Biochemist: The target is the bacterial transcription elongation factor GreA: MTEKTIPLTPEGRDKLLKELEELRSRRKLIAERIHHAQELGTSQTDAEYEDAKQEQGMVEGRILEIEEILRRAVIIDESKVQGAGRVVVGSRVEVEQDGQVRVFRIVGAPEADPSVGKISNESPVGRALLGKAPGDVVEVNVPKGVLKLKILKVE

The starting nanobody, numbered sequentially along its chain, is: QVQLVESGGGSVQAGGSLRLSCAASGNTDSINLMGWFRQAPGKEREGVAALNLNWGLTYYADSVKGRFTVSLDNAKNTVYLQMNSLKPEDTALYYCAAAKTNGLVVGRPGSPNYYWGQGTQVTVSA

Folding the sequences together gives this model.
Amino acid sequence: MTEKTIPLTPEGRDKLLKELEELRSRRKLIAERIHHAQELGTSQTDAEYEDAKQEQGMVEGRILEIEEILRRAVIIDESKVQGAGRVVVGSRVEVEQDGQVRVFRIVGAPEADPSVGKISNESPVGRALLGKAPGDVVEVNVPKGVLKLKILKVE
Amino acid sequence: QVQLVESGGGSVQAGGSLRLSCAASGNTDSINLMGWFRQAPGKEREGVAALNLNWGLTYYADSVKGRFTVSLDNAKNTVYLQMNSLKPEDTALYYCAAAKTNGLVVGRPGSPNYYWGQGTQVTVSA
Repeated sequence: MTEKTIPLTPEGRDKLLKELEELRSRRKLIAERIHHAQELGTSQTDAEYEDAKQEQGMVEGRILEIEEILRRAVIIDESKVQGAGRVVVGSRVEVEQDGQVRVFRIVGAPEADPSVGKISNESPVGRALLGKAPGDVVEVNVPKGVLKLKILKVE
Repeated sequence: QVQLVESGGGSVQAGGSLRLSCAASGNTDSINLMGWFRQAPGKEREGVAALNLNWGLTYYADSVKGRFTVSLDNAKNTVYLQMNSLKPEDTALYYCAAAKTNGLVVGRPGSPNYYWGQGTQVTVSA
């Protein structure tokens, strides 16, 4: 069995590529800081050297994480999303809850941002909506109880 | 009237972890959003993480994604912030916040009035 893929929108891929570029630039600056600290001294208690080494570890870790996400990425074809007729990753979904209408975009976990309506395909609500069609009703366990949603529209 | 009491702040070296707690009491039935804000000296208060209790959706600032996790112990009316891989730039006064909201909007600057805790200091040394 192969490793799990990560769905990304084209926008999500571009955002990660931008972050990766910024981190690679930061990596270079950190290396210069380490080299400069070594020219000034070799003390293990040198705060500049220790700060730079710690930042290096954090930056390298994030770079590896982004590279792994991008390597596993499957870029969502938005034309196929519109033709699916069911909720898939990438879908824009309109739901009704207690008379209030909400609109979500189902995205891969790296792109999730509920404040702009992007919910993870791996969240309880996202998982419950996947595969559903307009007219379907789903129930989701949430902190305040059971959330009952009616799907109004899928694009 | 809602009261929020934070705990768990302290000092830690970079790379370390801390877990903040926020116990909510009083008239909490109408609270639908709980979360964490932070304020570093000389900076504006910024949203860190939040949990919408009606939808089970979480929000994280970009600067903390993958490192911080917000969670709830529903029985104790207590929200937690697990902070891993801490950096010196995470040093701030962390505030628990709770709000009545009818929407899905979570943890954004300019959000509806919040109830606030007193804040708990987190200091991350290099």

Structural biologist: All the structures and changes in binding here are predictions, not measurements.

Biochemist: The first mutant makes three swaps in the binder's CDR2: Leu53Glu, Leu57Val and Tyr59Arg. What happens?

Structural biologist: Leu53 rests against target Pro143 and Lys144, with a backbone-to-backbone hydrogen bond to the lysine. Leu57 lies against target Pro114 and Ile119, while Tyr59 has no steady contact. The modelled interface deteriorates sharply, and no reliable pose emerges. Charging one leucine site and shortening the other probably costs nonpolar packing, though the effects cannot be separated.

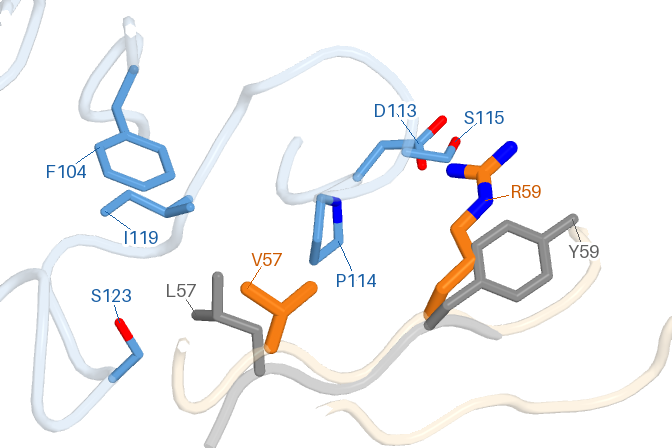
Tyr59Arg and Leu57Val are overlaid on the earlier pose near target Pro114 and Ile119, with old side chains gray, new ones orange and target residues blue. These views use one predicted model apiece and draw its polar contacts as dashes; the text goes by what most predictions agree on, which may be fewer bonds.

Biochemist: What about Asn102Tyr, in CDR3?

Structural biologist: Binder Asn102 makes a backbone hydrogen bond to target Arg102. The mutant is a far poorer predicted binder and cannot be placed with confidence. The aromatic ring may disturb the loop, but a backbone contact says little about side-chain preference.

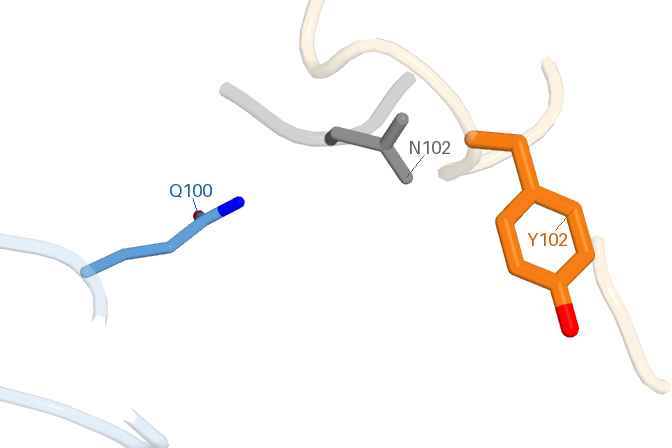
Asn102Tyr is laid onto the earlier pose beside target Gln100.

Biochemist: And Asp29Leu, Asn102Ile and Gly103Trp together?

Structural biologist: Asp29, in CDR1, bonds through its backbone to target Lys144, as Asn102 does to target Arg102. Gly103 has no consistent partner. These swaps are predicted to impair binding severely, leaving the pose uncertain. Bulky hydrophobic groups could reshape both loops, especially where a flexible glycine is replaced, but no single swap can be blamed.

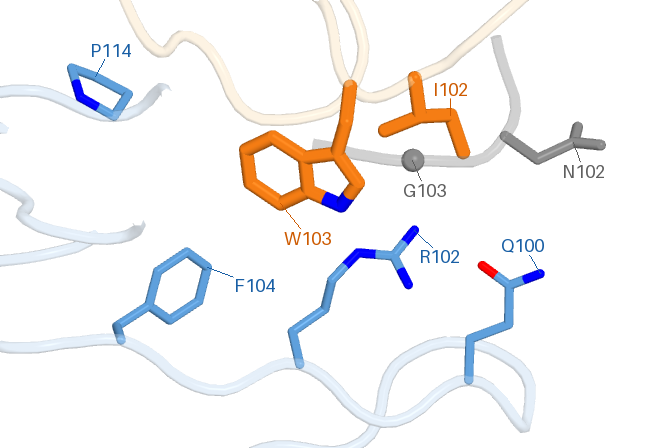
Gly103Trp and Asn102Ile are superimposed on the earlier pose near target Gln100, Arg102 and Phe104.

Biochemist: How does Leu53Ile fare?

Structural biologist: Leu53 supplies that packing on target Pro143 and Lys144, plus the main-chain hydrogen bond. The swap is expected to reduce affinity, and it yields no dependable pose. Isoleucine is similarly hydrophobic but branches closer to the backbone, so shape probably matters here.

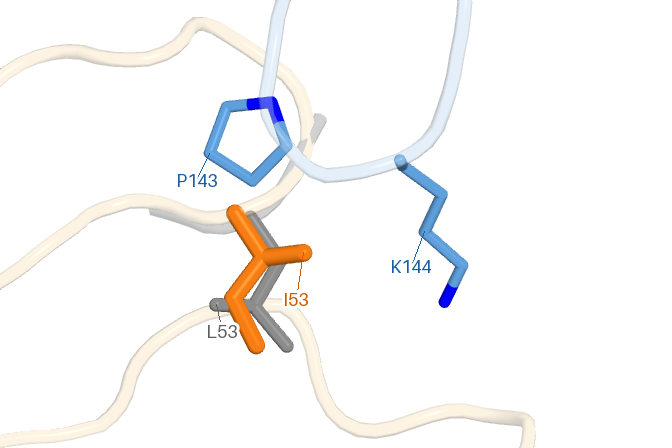
Leu53Ile is shown with target Pro143 and Lys144.

Biochemist: Next come Trp55Arg, Gly56Asp and Leu104Ile.

Structural biologist: In CDR2, Trp55 covers target Gln97, Arg102, Phe104, Leu147 and Leu149, and Gly56 grazes target Val142 and Pro143. Binder Leu104, in CDR3, meets target Phe104. The modelled interface deteriorates greatly, with no trustworthy placement. My suspicion is that arginine suits a largely hydrophobic patch poorly, particularly beside another arginine, but this mutant does not isolate it.

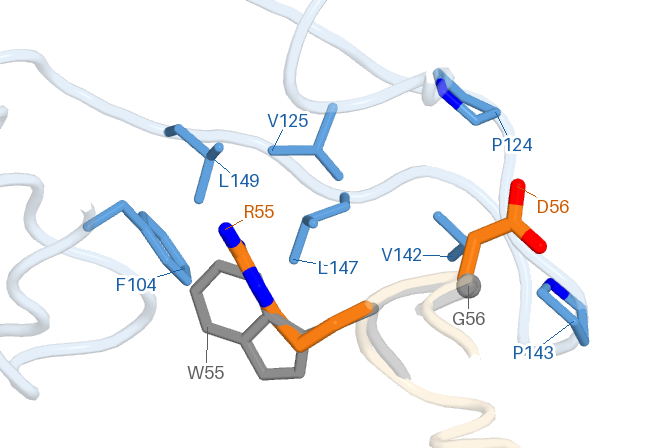
Trp55Arg and Gly56Asp are overlaid on the earlier pose among target Phe104, Val142, Pro143 and Leu147.

Biochemist: What does Gly56Asp do alone?

Structural biologist: Starting again from glycine's light touch on target Val142 and Pro143, the modelled interface improves, and this becomes the working design. Asp56 now packs against both residues. Binder Asn54 gains contact with target Lys144, and a backbone hydrogen bond to that lysine passes from binder Asp29 to Thr28. The added side chain probably fills space that glycine leaves empty, which points to the other swaps as the previous mutant's trouble.

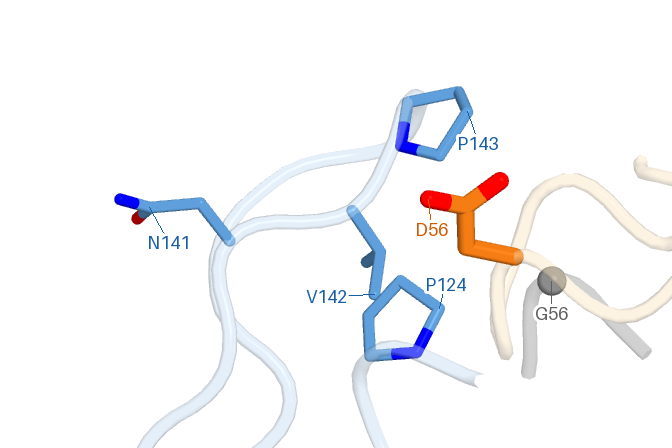
Gly56Asp is shown beside target Pro124, Asn141, Val142 and Pro143.

Biochemist: On that background, what of Asp29Thr, Ile31Gln and Leu57Phe?

Structural biologist: Asp29 now only brushes target Lys144, Ile31 in CDR1 bonds to it through the backbone, and Leu57 sits on target Pro114 and Ile119. This is a much poorer predicted binder, without a convincing pose. Phenylalanine might crowd the leucine's site, or CDR1 might shift away from the lysine.

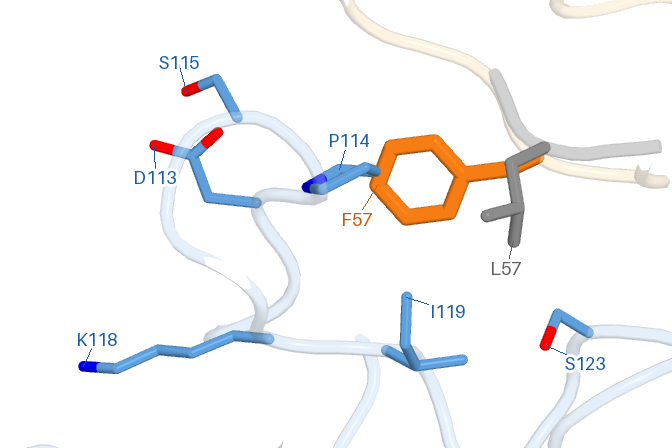
Leu57Phe is laid onto the earlier pose near target Asp113, Pro114 and Ile119.

Biochemist: And Asp29Glu?

Structural biologist: Asp29 has just that glancing contact with target Lys144. Predicted binding is essentially unchanged, so aspartate stays. Glutamate touches the lysine just as lightly, and the same charge on a longer arm seems to add nothing.

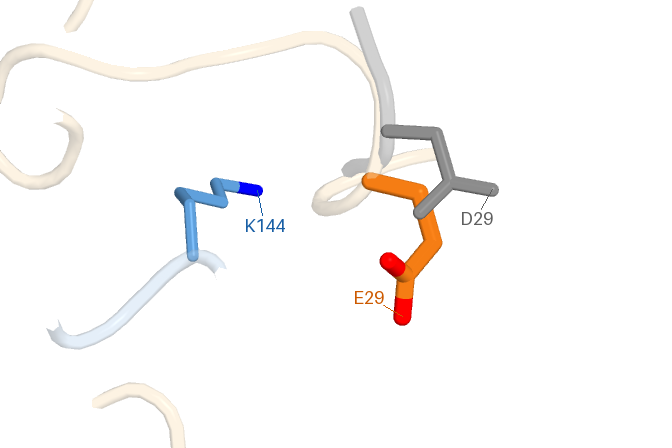
Asp29Glu is shown next to target Lys144.

Biochemist: What happens with Asn102Gln?

Structural biologist: Binder Asn102 has its backbone bond to target Arg102. The swap is expected to reduce affinity greatly in this working design, and the pose becomes unreliable. The contacts do not explain so large an effect from one extra methylene.

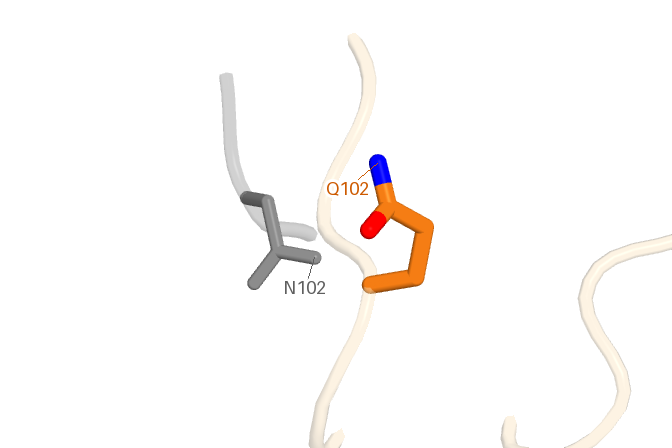
Asn102Gln is overlaid on the earlier pose, with no target residue close enough to be drawn.

Biochemist: How about Trp55Asn?

Structural biologist: Trp55 here spans target Gln97, Arg102, Phe104, Val125, Leu147 and Leu149. Replacing it is predicted to impair binding severely, and no clear binding arrangement remains. A small polar amide presumably cannot cover the nonpolar surface that the broad indole ring buries, which also fits the mutant carrying arginine here.

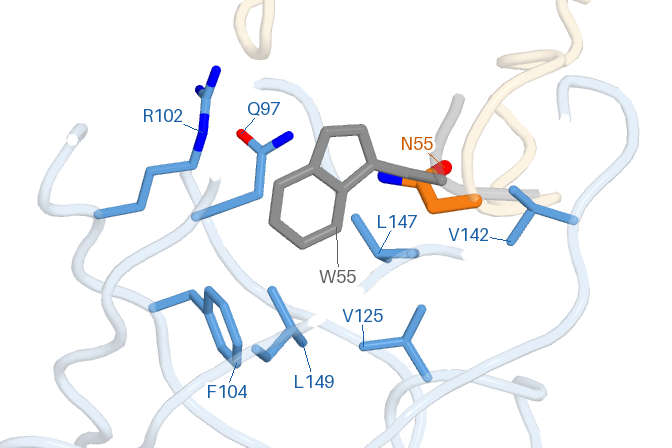
Trp55Asn is superimposed on the earlier pose amid target Phe104, Val125, Leu147 and Leu149.

Biochemist: And Val105His, in CDR3?

Structural biologist: Val105 skims target Pro114 and Ser115. The modelled interface deteriorates badly, and the mutant has no well-defined pose. A larger, more polar ring may fit poorly beside the proline, though such light contacts hardly account for the size of the loss.

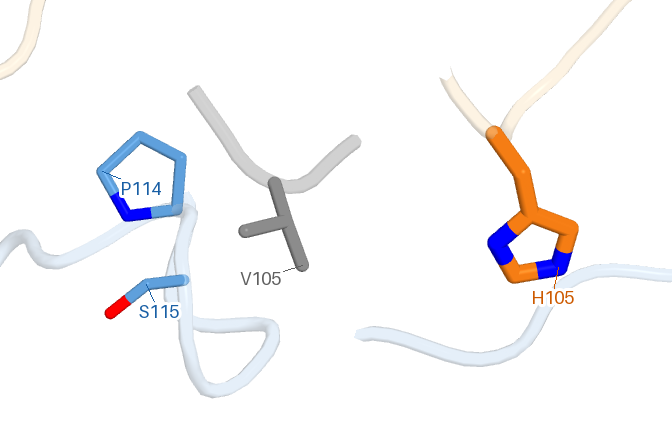
Val105His is laid onto the earlier pose beside target Pro114 and Ser115.

Biochemist: The next mutant combines Asn54Ser, Asn102Gln and Gly107Leu.

Structural biologist: Asn54, in CDR2, leans on target Lys144, Asn102 bonds to target Arg102, and Gly107, in CDR3, has no steady contact. The result is a better predicted binder, so all three swaps join Gly56Asp in the working design. Ser54 lightly touches target Val142, Lys144 and Leu147, Gln102 keeps the backbone bond, and Leu107 finds no lasting partner. Since Asn102Gln alone is so damaging, its companions may alter how the loops settle, but the contacts do not reveal what produces the gain.

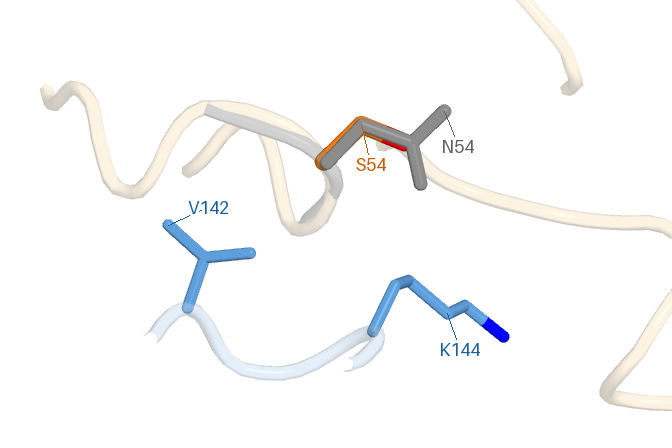
Asn54Ser is shown with target Val142 and Lys144.

Biochemist: What does Asn32Trp do in CDR1?

Structural biologist: Asn32, hydrogen-bonded to target Lys144 at the start, now only grazes it. The swap is expected to reduce affinity sharply. Trp32 does pack against the lysine, binder Asp29 regains its backbone bond there, and Trp55 reaches target Ile119. However, binder Thr28 and Gln102 lose their backbone bonds, and Val105 loses the packing it has by now on target Pro114. Accommodating the large ring probably displaces contacts across the interface.

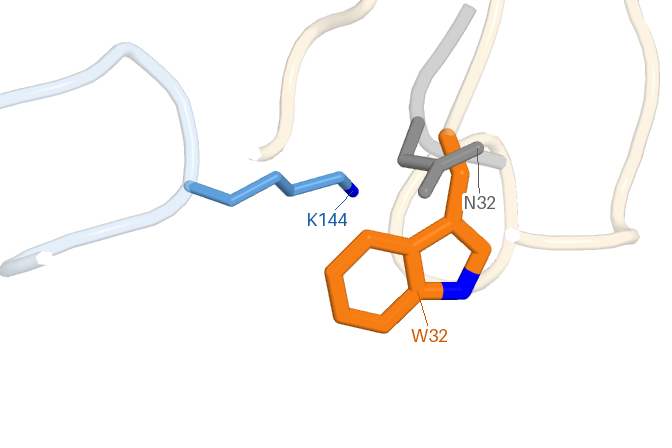
Asn32Trp is shown beside target Lys144.

Biochemist: What if Gln102Asn restores the original residue?

Structural biologist: Binder Gln102 holds the backbone bond to target Arg102. Expected affinity stays about level, and the working design keeps glutamine. Asparagine makes the same bond. Either amide seems acceptable in this setting, so the earlier gain likely comes from Asn54Ser, Gly107Leu or both.

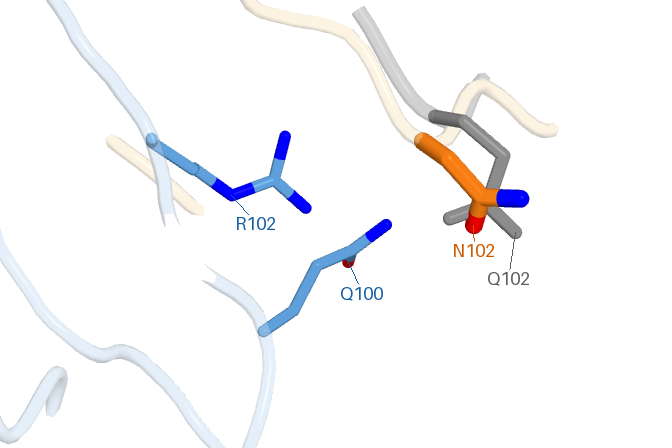
Gln102Asn is shown near target Gln100 and Arg102.

Biochemist: And Asp29Gly?

Structural biologist: Asp29 still makes only slight contact with target Lys144. This mutant is a poorer predicted binder. Gly29 gains a backbone bond to the lysine while binder Thr28 loses its own. Glycine may loosen the loop, and removing a negative charge near the lysine could also contribute.

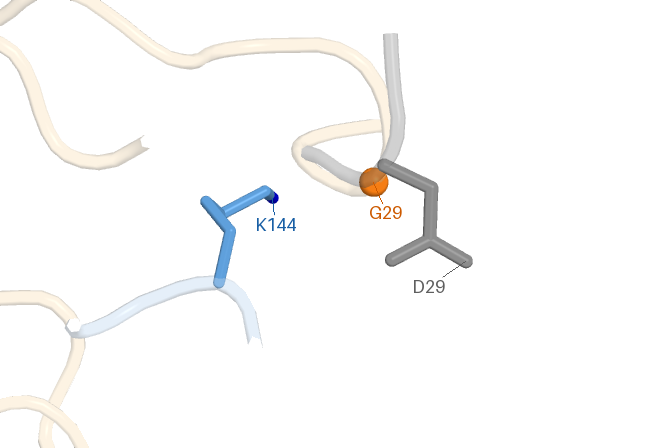
Asp29Gly is shown with target Lys144.

Biochemist: How do Asn32Gly, Ser54Thr and Val105Thr fare together?

Structural biologist: Asn32 brushes target Lys144, Ser54 skims target Val142, Lys144 and Leu147, and Val105 rests on target Pro114. The modelled interface deteriorates. Thr54 keeps the same light contacts, but Gly32 and Thr105 have no steady ones. Binder Asp29 gains a backbone bond to target Lys144, and binder Val106 settles against target Ser115, apparently without compensating. A hydroxyl in place of valine's methyl may suit the proline less well, although the swaps are not separated.

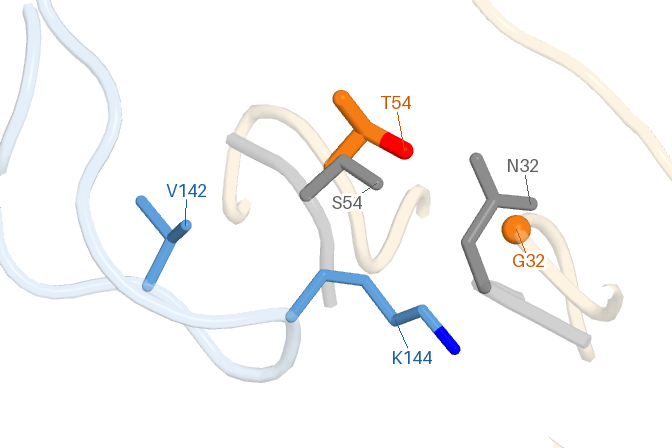
Ser54Thr and Asn32Gly are shown near target Val142 and Lys144.

Biochemist: What about Asp29Glu in the present working design?

Structural biologist: Asp29 remains at the fringe of target Lys144. Predicted binding is again about the same, and aspartate is retained. Glutamate makes the same faint contact, suggesting that either acidic residue serves.

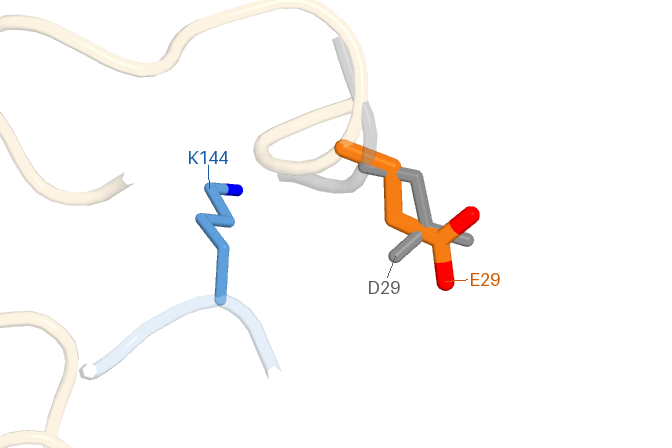
Asp29Glu is shown alongside target Lys144.

Biochemist: Which design comes out best overall?

Structural biologist: The one carrying Asn54Ser, Gly56Asp, Asn102Gln and Gly107Leu. It is a far better predicted binder than the starting nanobody, with an interface modelled at moderate confidence. Its sequence is: QVQLVESGGGSVQAGGSLRLSCAASGNTDSINLMGWFRQAPGKEREGVAALNLSWDLTYYADSVKGRFTVSLDNAKNTVYLQMNSLKPEDTALYYCAAAKTQGLVVLRPGSPNYYWGQGTQVTVSA

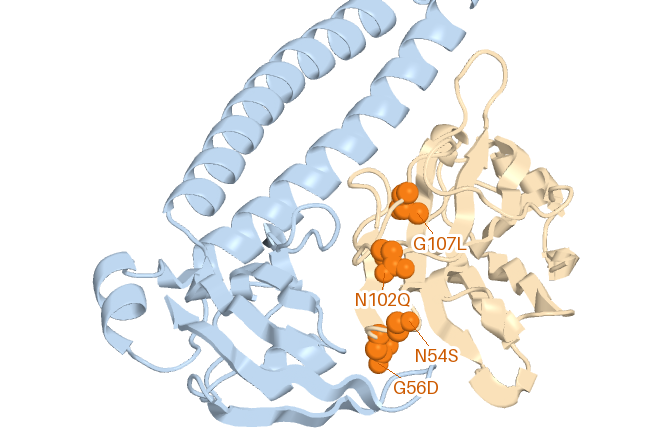
The whole final complex is shown with the target pale blue, the binder pale orange and the side chains that differ from the start as orange spheres.

Biochemist: So what does this target want from a binder?

Structural biologist: The predictions favor an interface built around CDR2. Binder Trp55 lays a large aromatic face on the patch around target Phe104, Val125, Leu147 and Leu149. Binder Leu53, preferred to isoleucine, fits target Pro143 and Lys144, while Asp56 packs against target Val142 and Pro143 better than glycine does. The same target loop receives backbone hydrogen bonds from binder Thr28, Ile31 and Leu53, with support from framework Leu72 and Asn74.

Nonpolar binder residues Leu57, Leu104 and Val105 gather around target Pro114. Framework Lys87 and Glu89 also meet target Met58, and framework Pro88 meets target Gln54, but no swap tests their importance.

Elsewhere on the binder, the predictions favor an acidic residue at 29, asparagine at 32, and Ser54 with Leu107, alongside which either amide serves at 102. They argue against shrinking or charging position 55, making 105 polar, putting glycine at 29, or adding aromatic bulk at 32 or 102.